# Substitutions in an antibody Fv against a DUF3347 domain-containing protein

The target was a DUF3347 domain-containing protein from Bacteroidota.

Target sequence: MQNENQLKSVFDNYFVVKNAMIYSAGNATSIASKELFTAIKNVKMDKPEMDVHMVWMKVVNKIKEDAEHIADTKDKKNQRNHFTTLSKDIYTLINVAKYEVPVYFQFCPMHNGGKGANWVSKENTVKNPYYGSQMLSCGKTVETIK

Starting Fv, numbered sequentially along each chain: VH: QVQLQESGPGLVKPSETLSLTCTVSGGSVSSGGYGWGWIRQPPGKGLEWIGSIYIRGFTSYNPSLKSRVTISVDTSKNQFSLKMNSMTAADTAVYYCARFRIEDDEDDPDIALPYVDYWGQGTLVTVSS VL: QSALTQPPSVSGAPGQRVAISCTGSSANIGAGNSVHWYQQLPRTAPKLLIYGNNKRASGVPDRFSGSQSGTSASLVITGLQPEDEADYFCQSFVNDSLIVVFGTGTKVTVL

Backbone model:
């Protein structure tokens, strides 16, 4: 059983959280992040690749903590702030664990006081998760992860 | 405190490329929270946004001009620049560099969209044969 | 997207109230996008006057105020003074993008 199968539930639930955020739905985002938190807790890796294992150990506590914070609030600003750091760690992990199809690392400068923010998407079409309909198309793909 | 100063030629021949530079003092072009843009004003007419550049090379351009426009940053010189190809008489205008401030909405997670908090003095560019 | 529509000119005597409209569409102001205002004194660069619909920039007198409703915004000058004679431009964004749109501009004349 390869790493992408063992971590697939983590990535799938990350994308559910991202999609809930696109529609600015604080309750739906909280519910989705509870499932992400559970998926992270339930990861069992049997004979993983060394680089996958090392990255997992580096990020697991951080992504678990961010998922819990997103789940424990309905405040969209707090959810967005934690999603920013969650997305960085998911990017690091998905680069080594690989997903079943190409994914897209995307960026918009408008979040975090203009410092910008990234996210990972299964779609190359930009749908910004940080600003809903106000800035739905704000972003560009900065990397394709195969 | 922040000052923006345009520099470049005041006269450009038709079909040539305009190259303007904006020197920033009292702040950094690489700081987050700002966009760096160009706006022009034909004599006696209104303002037309040309384009802006944000951190990490993110650019946004006026759709009517984007095929001819490139905006770039030189962090070592604390400058940003405009190149506009294929100049015509219709491009005669005062060209301003500008800083766009990005501001988060304190009371609503929806964003307040950027506004220009500092303008350069402007430089007249005449396109003439 | 096309420019925001402003009246070409408005005028008033010293001490009077003038209002400048800025009319957009559902693609910009009507989508909830903020409106900003700039003052351009004769032969000078524009300067920020109002941002975020109704917030005055530093040093701007309280006789300047802004508002937004529906697809339109308004700049009001009360107690009109000779130094207010200038061009005024509104600015917003096209919905779901970072494409900047300016208004057509309004010349304020003090009689």
């Amino acid at each position: 059983m390869q790493n992408e199968n063992q971590l697939k539930s983590v990535f799938d639930n990350y994308f559910v959280v991202k999609n809930a955020m696109i529609y600015s739905a604080g309750n739906a985002t909280s519910i989705a992040s509870k499932e992400l938190f559970t998926a992270i807790k339930n990861v069992k890796m049997d004979k993983p690749e060394m680089d996958v294992h090392m990255v997992w150990m580096k990020v697991v506590n951080k992504i678990k903590e961010d998922a819990e914070h997103i789940a424990d609030t309905k405040d969209k600003k707090n959810q967005r702030n934690h999603f920013t750091t969650l997305s960085k760690d998911i990017y690091t992990l998905i680069n080594v664990a690989k997903y079943e199809v190409p994914v897209y690392f995307q960026f918009c400068p408008m979040h975090n006081g203009g410092k910008g923010a990234n996210w990972v998407s299964k779609e190359n079409t930009v749908k910004n998760p940080y600003y809903g309909s106000q800035m739905l198309s704000c972003g560009k793909t900065v990397e394709t992860i195969k | 405190q922040v000052q923006l100063q345009e520099s470049g030629p005041g006269l450009v021949k038709p079909s040539e490329t305009l190259s303007l530079t904006c020197t920033v003092s009292g702040g950094s072009v690489s700081s987050g929270g700002y966009g760096w843009g160009w706006i022009r004003q034909p004599p006696g007419k209104g303002l037309e946004w040309i384009g802006s550049i944000y951190i990490r090379g993110f650019t946004s351009y006026n759709p009517s001009l984007k095929s001819r426009v490139t905006i770039s940053v030189d962090t070592s010189k604390n400058q940003f620049s405009l190149k506009m190809n294929s100049m015509t008489a219709a491009d005669t205008a005062v060209y301003y560099c500008a800083r766009f401030r990005i501001e988060d909405d304190e009371d609503d997670p929806d964003i307040a969209l950027p506004y220009v908090d500092y303008w350069g003095q402007g430089t007249l560019v005449t396109v003439s044969s | 997207q096309s420019a925001l529509t402003q009246p070409p000119s408005v005028s008033g005597a010293p001490g009077q109230r003038v209002a400048i409209s800025c009319t957009g569409s559902s693609a910009n102001i009507g989508a909830g996008n903020s409106v900003h205002w700039y003052q351009q004194l004769p032969r000078t660069a524009p300067k920020l006057l109002i941002y975020g619909n109704n917030k005055r920039a530093s040093g701007v007198p309280d006789r300047f105020s802004g508002s937004q409703s529906g697809t339109s915004a308004s700049l009001v000058i009360t107690g009109l003074q000779p130094e207010d004679e200038a061009d005024y431009f509104c600015q917003s964004f096209v919905n779901d993008s970072l494409i900047v749109v300016f208004g057509t501009g309004t010349k304020v004349t003090v009689l």

All structures and binding effects described here were computed rather than measured.

## 1. Heavy-chain R56H, light-chain S97N

R56H with S97N gave a worse predicted binder than the starting design. Heavy-chain R56 had rested against target F107 and hydrogen-bonded to target N118, whereas light-chain S97 only grazed the target. The variant could not be placed reliably, but histidine may have lacked arginine's reach.

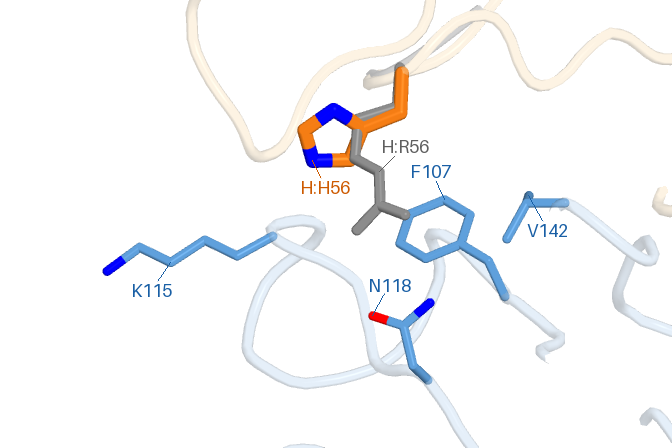
Heavy-chain R56H (old side chain gray, new orange) with target F107, K115 and N118 (blue). Only one of the repeated predictions is pictured each time, with dashes for its possible hydrogen bonds; a bond that most other predictions lack is treated as absent in the text.

## 2. Light-chain N95S and L98F

The predicted consequence of N95S with L98F was weakened binding. Light-chain N95 had been peripheral, while L98 nestled against target M110, M135 and C138. No dependable complex emerged; a rigid aromatic ring may have crowded this sulfur-rich hydrophobic patch.

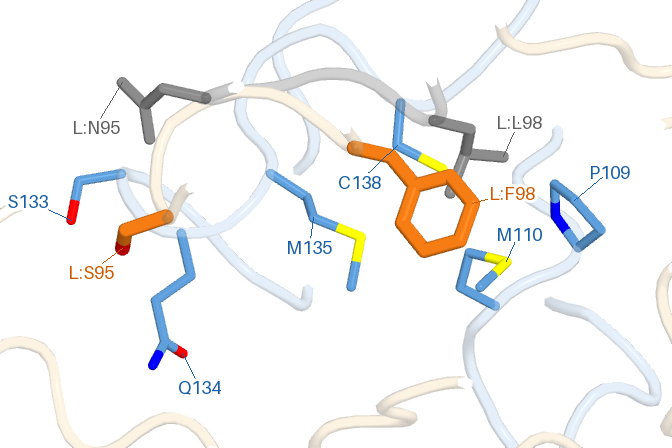
Light-chain L98F and N95S with target M110, Q134, M135 and C138.

## 3. Heavy-chain R56S, light-chain L98T

When R56S and L98T were introduced, binding was predicted to weaken. The new geometry was uncertain. Serine probably could not span the distance to target F107 and N118, and threonine offered target M110 and M135 less nonpolar surface than leucine.

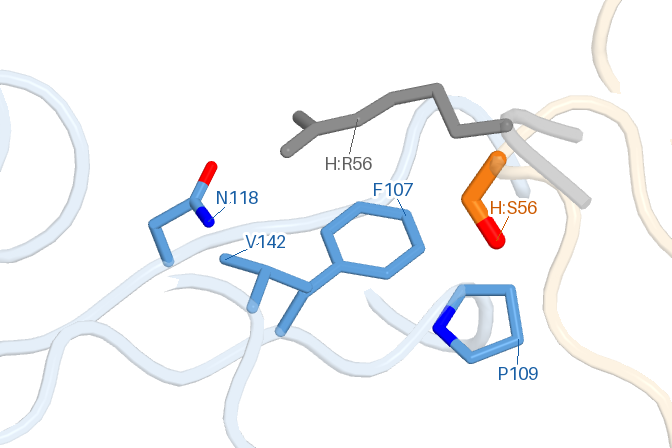
Heavy-chain R56S, overlaid on the earlier pose, with target F107 and N118.

## 4. Heavy-chain Y54H, light-chain G32Q

Under Y54H and G32Q, modelled binding was worse. Heavy-chain Y54 had lain against target P109, and light-chain G32 had skimmed target Q134. Tyrosine rings pair well with proline, so the smaller histidine may have cost packing, although the variant's contacts were unresolved.

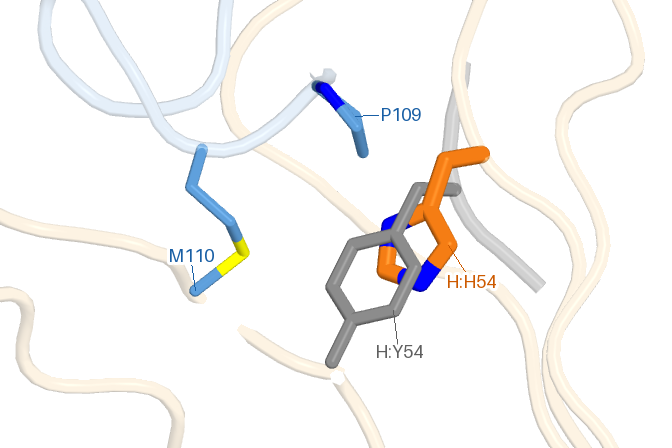
Heavy-chain Y54H with target P109 and M110.

## 5. Heavy-chain G33N

The G33N variant's affinity was estimated to be lower than that of the working design. The glycine had formed a backbone-to-backbone hydrogen bond with target G114. No trustworthy pose was obtained, but such a close approach plausibly depended on glycine's small size or flexibility.

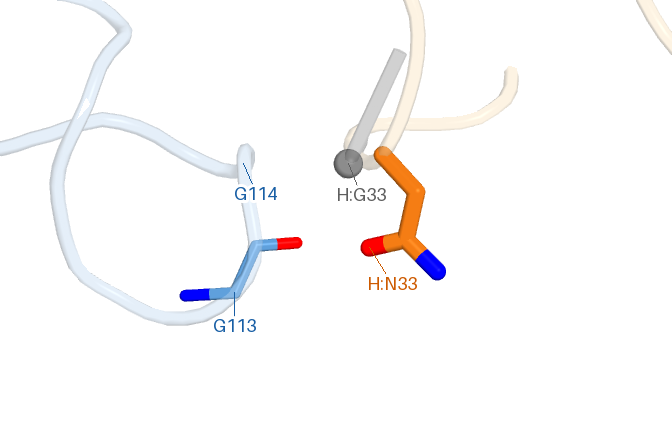
Heavy-chain G33N with target G113 and G114.

## 6. Heavy-chain G32E and P109D

The G32E/P109D variant was expected to bind on par with the working design. Heavy-chain E32 leaned against target K115, which glycine had scarcely reached. Heavy-chain D109 exchanged proline's faint contact with target K76 and R80 for a backbone hydrogen bond to target Q134, and light-chain D96 gained contact with target M135. These additions brought no evident net benefit, and neither substitution was kept.

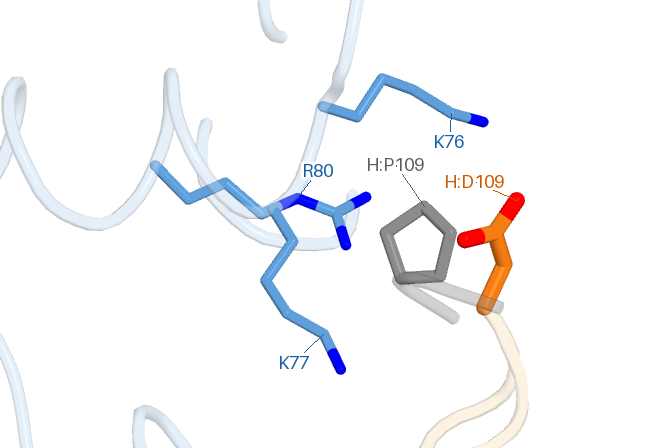
Heavy-chain P109D with target K76, K77 and R80.

## 7. Heavy-chain G32K and I102L

G32K with I102L produced a worse computed binder, with no reliable placement. Lysine put a positive charge near target K115, and leucine reshaped a side chain that had fitted against target M110 and G114. Either repulsion or poorer fit could have been responsible.

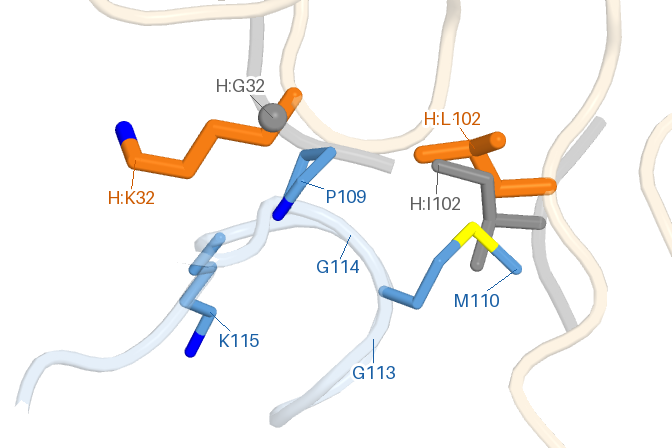
Heavy-chain I102L and G32K with target M110, G114 and K115.

## 8. Heavy-chain D104T

The modelled consequence of D104T was weakened binding. The aspartate had only brushed target N112 and G113, and the variant's pose was uncertain, so the contacts did not explain the loss.

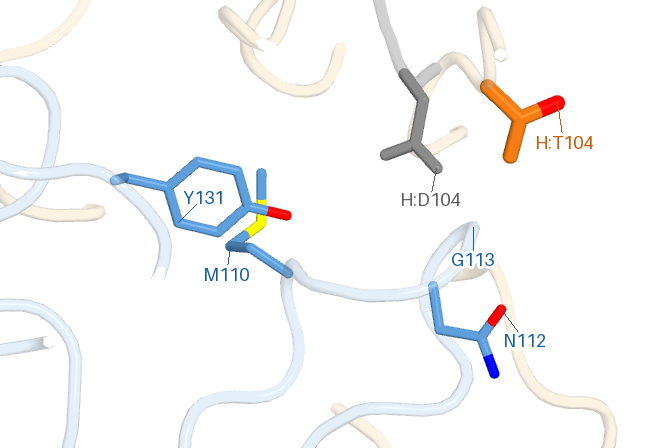
Heavy-chain D104T with target N112, G113 and Y131.

## 9. Light-chain D96N and L98T

With D96N and L98T introduced, binding was expected to weaken. Light-chain D96 had hydrogen-bonded to target S137 through both backbone and side chain. Losing its charge, or leucine's hydrophobic contact with target M110, M135 and C138, may have loosened this loop's hold; the new contacts could not be established.

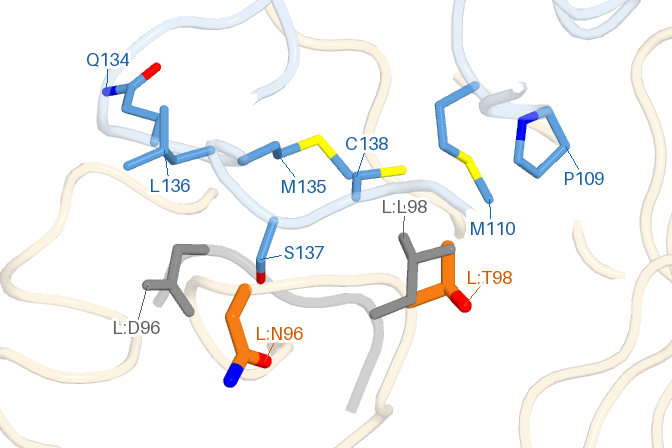
Light-chain D96N and L98T with target M110, M135, S137 and C138.

## 10. Heavy-chain R56S and P114V

Under R56S and P114V, predicted binding was worse, and the complex was poorly defined. Heavy-chain P114 had sat against target M110. Because every replacement of heavy-chain R56 had accompanied a loss, its contacts with target F107 and N118 were a plausible cause, though never tested alone.

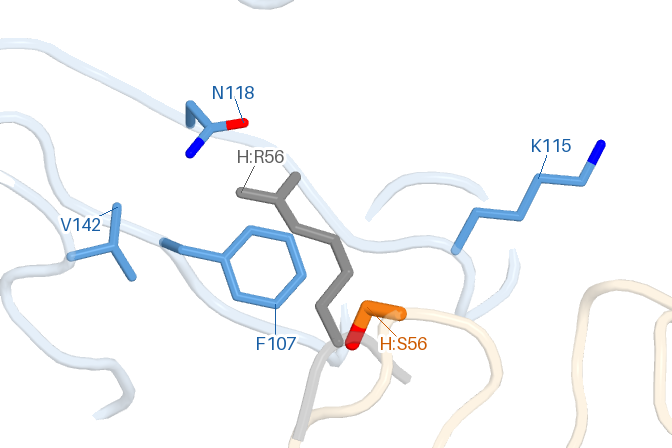
Heavy-chain R56S with target F107, K115 and N118.

## 11. Heavy-chain I102S

The I102S variant's estimated affinity fell below that of the working design, still the starting sequence. No convincing pose was found. A small polar serine presumably could not replace isoleucine's nonpolar contact with target M110 and G114.

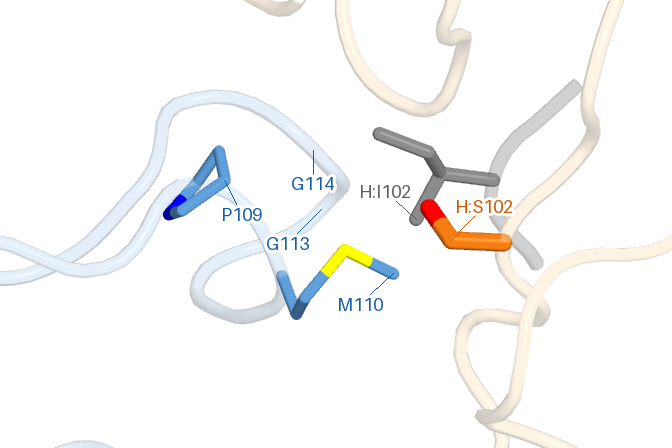
Heavy-chain I102S with target M110, G113 and G114.

## 12. Light-chain N33Y

The N33Y variant was expected to bind more strongly than the working design, and replaced it. Asparagine had lightly touched target Q134; tyrosine also reached target M135, but just as faintly. These marginal contacts did not account for the gain.

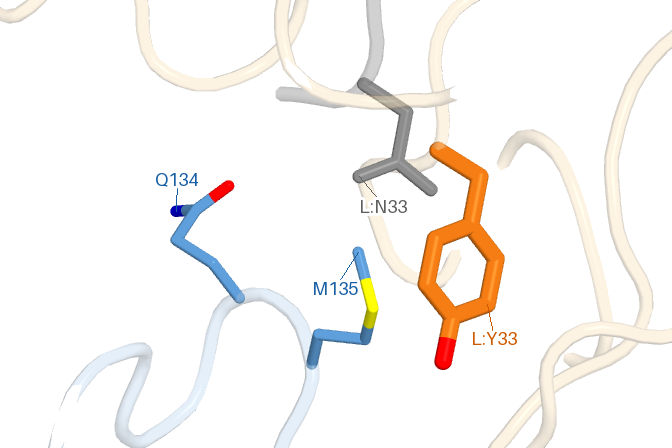
Light-chain N33Y with target Q134 and M135.

## 13. Light-chain D96L and L98V

D96L with L98V yielded a worse predicted binder that could not be positioned with confidence. In the new working design, light-chain D96 only grazed target S137, while L98 pressed against target P109, M110 and C138. Valine may have been too short, or leucine unsuited to the polar site beside target S137.

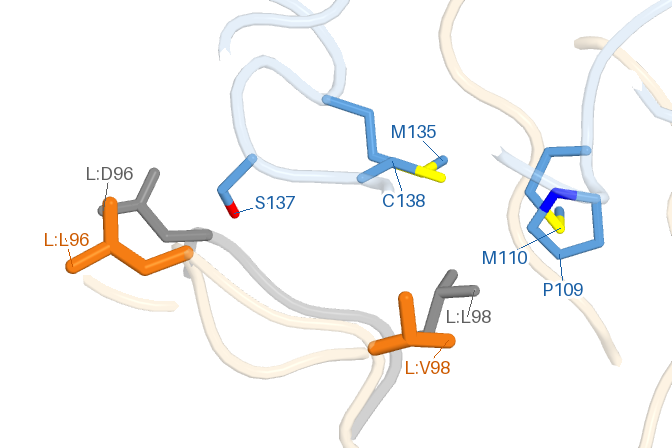
Light-chain D96L and L98V, overlaid on the earlier pose, with target M110, S137 and C138.

## 14. Heavy-chain I102V and P114V

The computed consequence of I102V with P114V was greatly strengthened binding, and both were carried forward. Heavy-chain V102 retained isoleucine's contacts with target M110, G113 and G114, whereas V114 touched target M110 less than proline had.

The gains appeared elsewhere. Heavy-chain D104 hydrogen-bonded to the backbone of target G113, the backbone of heavy-chain P109 bonded to target R80, and light-chain F93 met target M110. This suggested that CDR-H3 had settled into a better fit, although neither substitution could be credited alone.

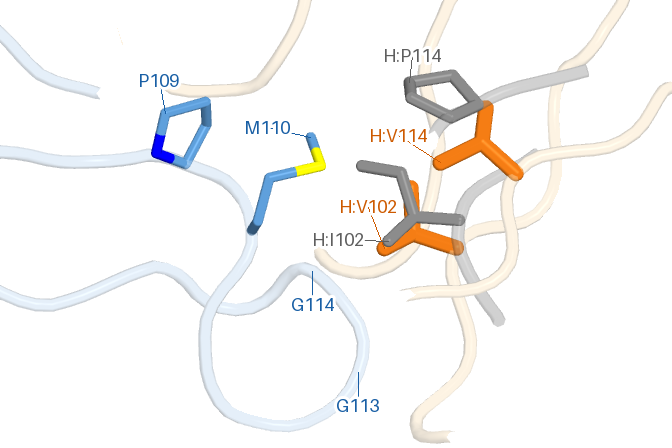
Heavy-chain I102V and P114V with target M110, G113 and G114.

## 15. Heavy-chain D104S and A112L

When D104S and A112L were introduced, modelled binding weakened. Heavy-chain L112 added target M135 to alanine's contacts with target M110 and Y131. However, heavy-chain S104 lost the hydrogen bond to target G113, and light-chain Y33 lost one it had by then formed with the backbone of target Q134. These losses apparently outweighed the extra packing.

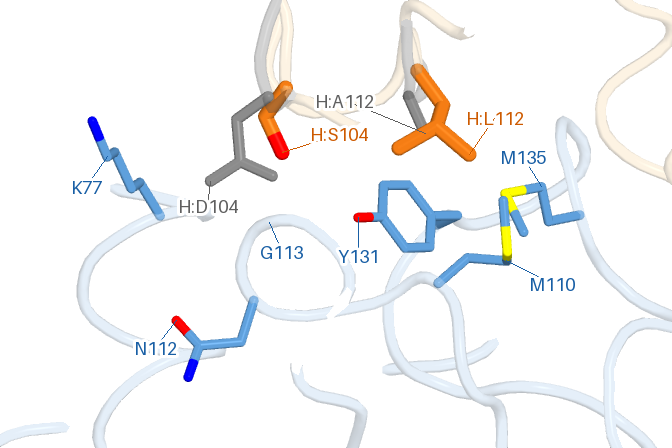
Heavy-chain A112L and D104S with target M110, G113, Y131 and M135.

## 16. Heavy-chain G32E, light-chain Y33Q

Under G32E and Y33Q, predicted binding was better, and both were kept. Heavy-chain G32 had barely reached target G114, whereas glutamate lay against the oppositely charged target K115. Light-chain Q33 hydrogen-bonded to target Q134, replacing tyrosine's packing and its bond to that residue's backbone. Charge complementarity or amide pairing may have helped, but their effects were not separated.

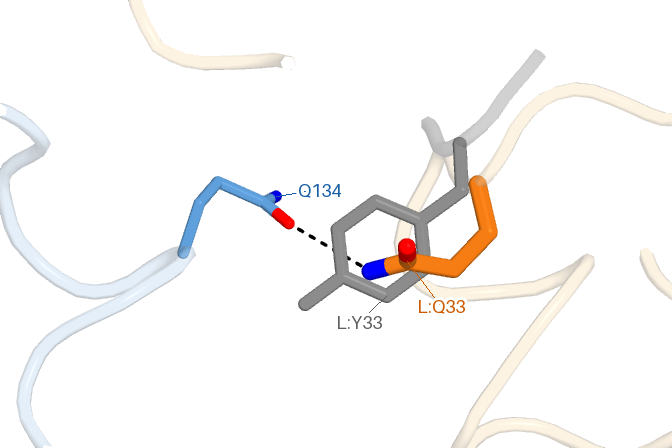
Light-chain Y33Q with target Q134.

## Final design

The best design combined heavy-chain G32E, I102V and P114V with light-chain N33Q. It was predicted to bind far better than the start, with moderate confidence in its interface.

Final sequence: VH: QVQLQESGPGLVKPSETLSLTCTVSGGSVSSEGYGWGWIRQPPGKGLEWIGSIYIRGFTSYNPSLKSRVTISVDTSKNQFSLKMNSMTAADTAVYYCARFRVEDDEDDPDIALVYVDYWGQGTLVTVSS VL: QSALTQPPSVSGAPGQRVAISCTGSSANIGAGQSVHWYQQLPRTAPKLLIYGNNKRASGVPDRFSGSQSGTSASLVITGLQPEDEADYFCQSFVNDSLIVVFGTGTKVTVL

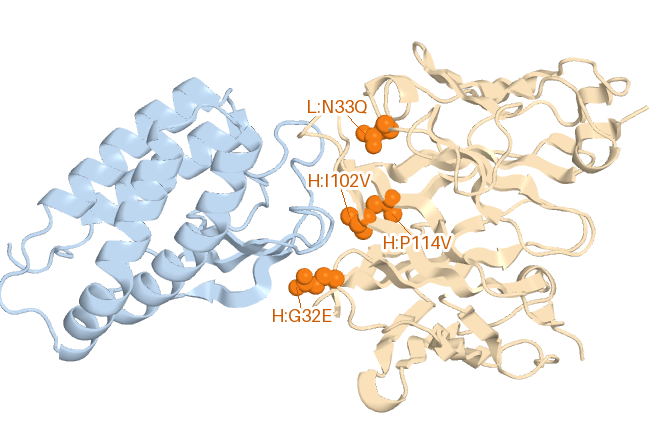
The final complex, with target pale blue, binder pale orange and side chains differing from the start as orange spheres.

## What the predictions favored

The predictions favored close-fitting nonpolar cover for target F107, P109 and M110. This came from aromatic heavy-chain Y54 and F58 and light-chain F93, together with aliphatic heavy-chain I55 and V102 and light-chain L98. Valine at heavy-chain 102 was favored in combination with V114, and the long heavy-chain R56 reached both target F107 and N118.

Around this core, acidic side chains suited the target's basic residues: heavy-chain E32 lay against target K115, while heavy-chain D104 formed a salt bridge with target K77, and heavy-chain D110 with target K76 and R80. Polar light-chain Q33 and D96 supplied hydrogen bonds to the target loop from Q134 to S137.

The clearest changes to avoid were heavy-chain G33N, I102S and D104T, each unfavorable alone. Replacing heavy-chain Y54 or R56, or light-chain D96 or L98, also accompanied weaker predicted binding, though always in paired substitutions.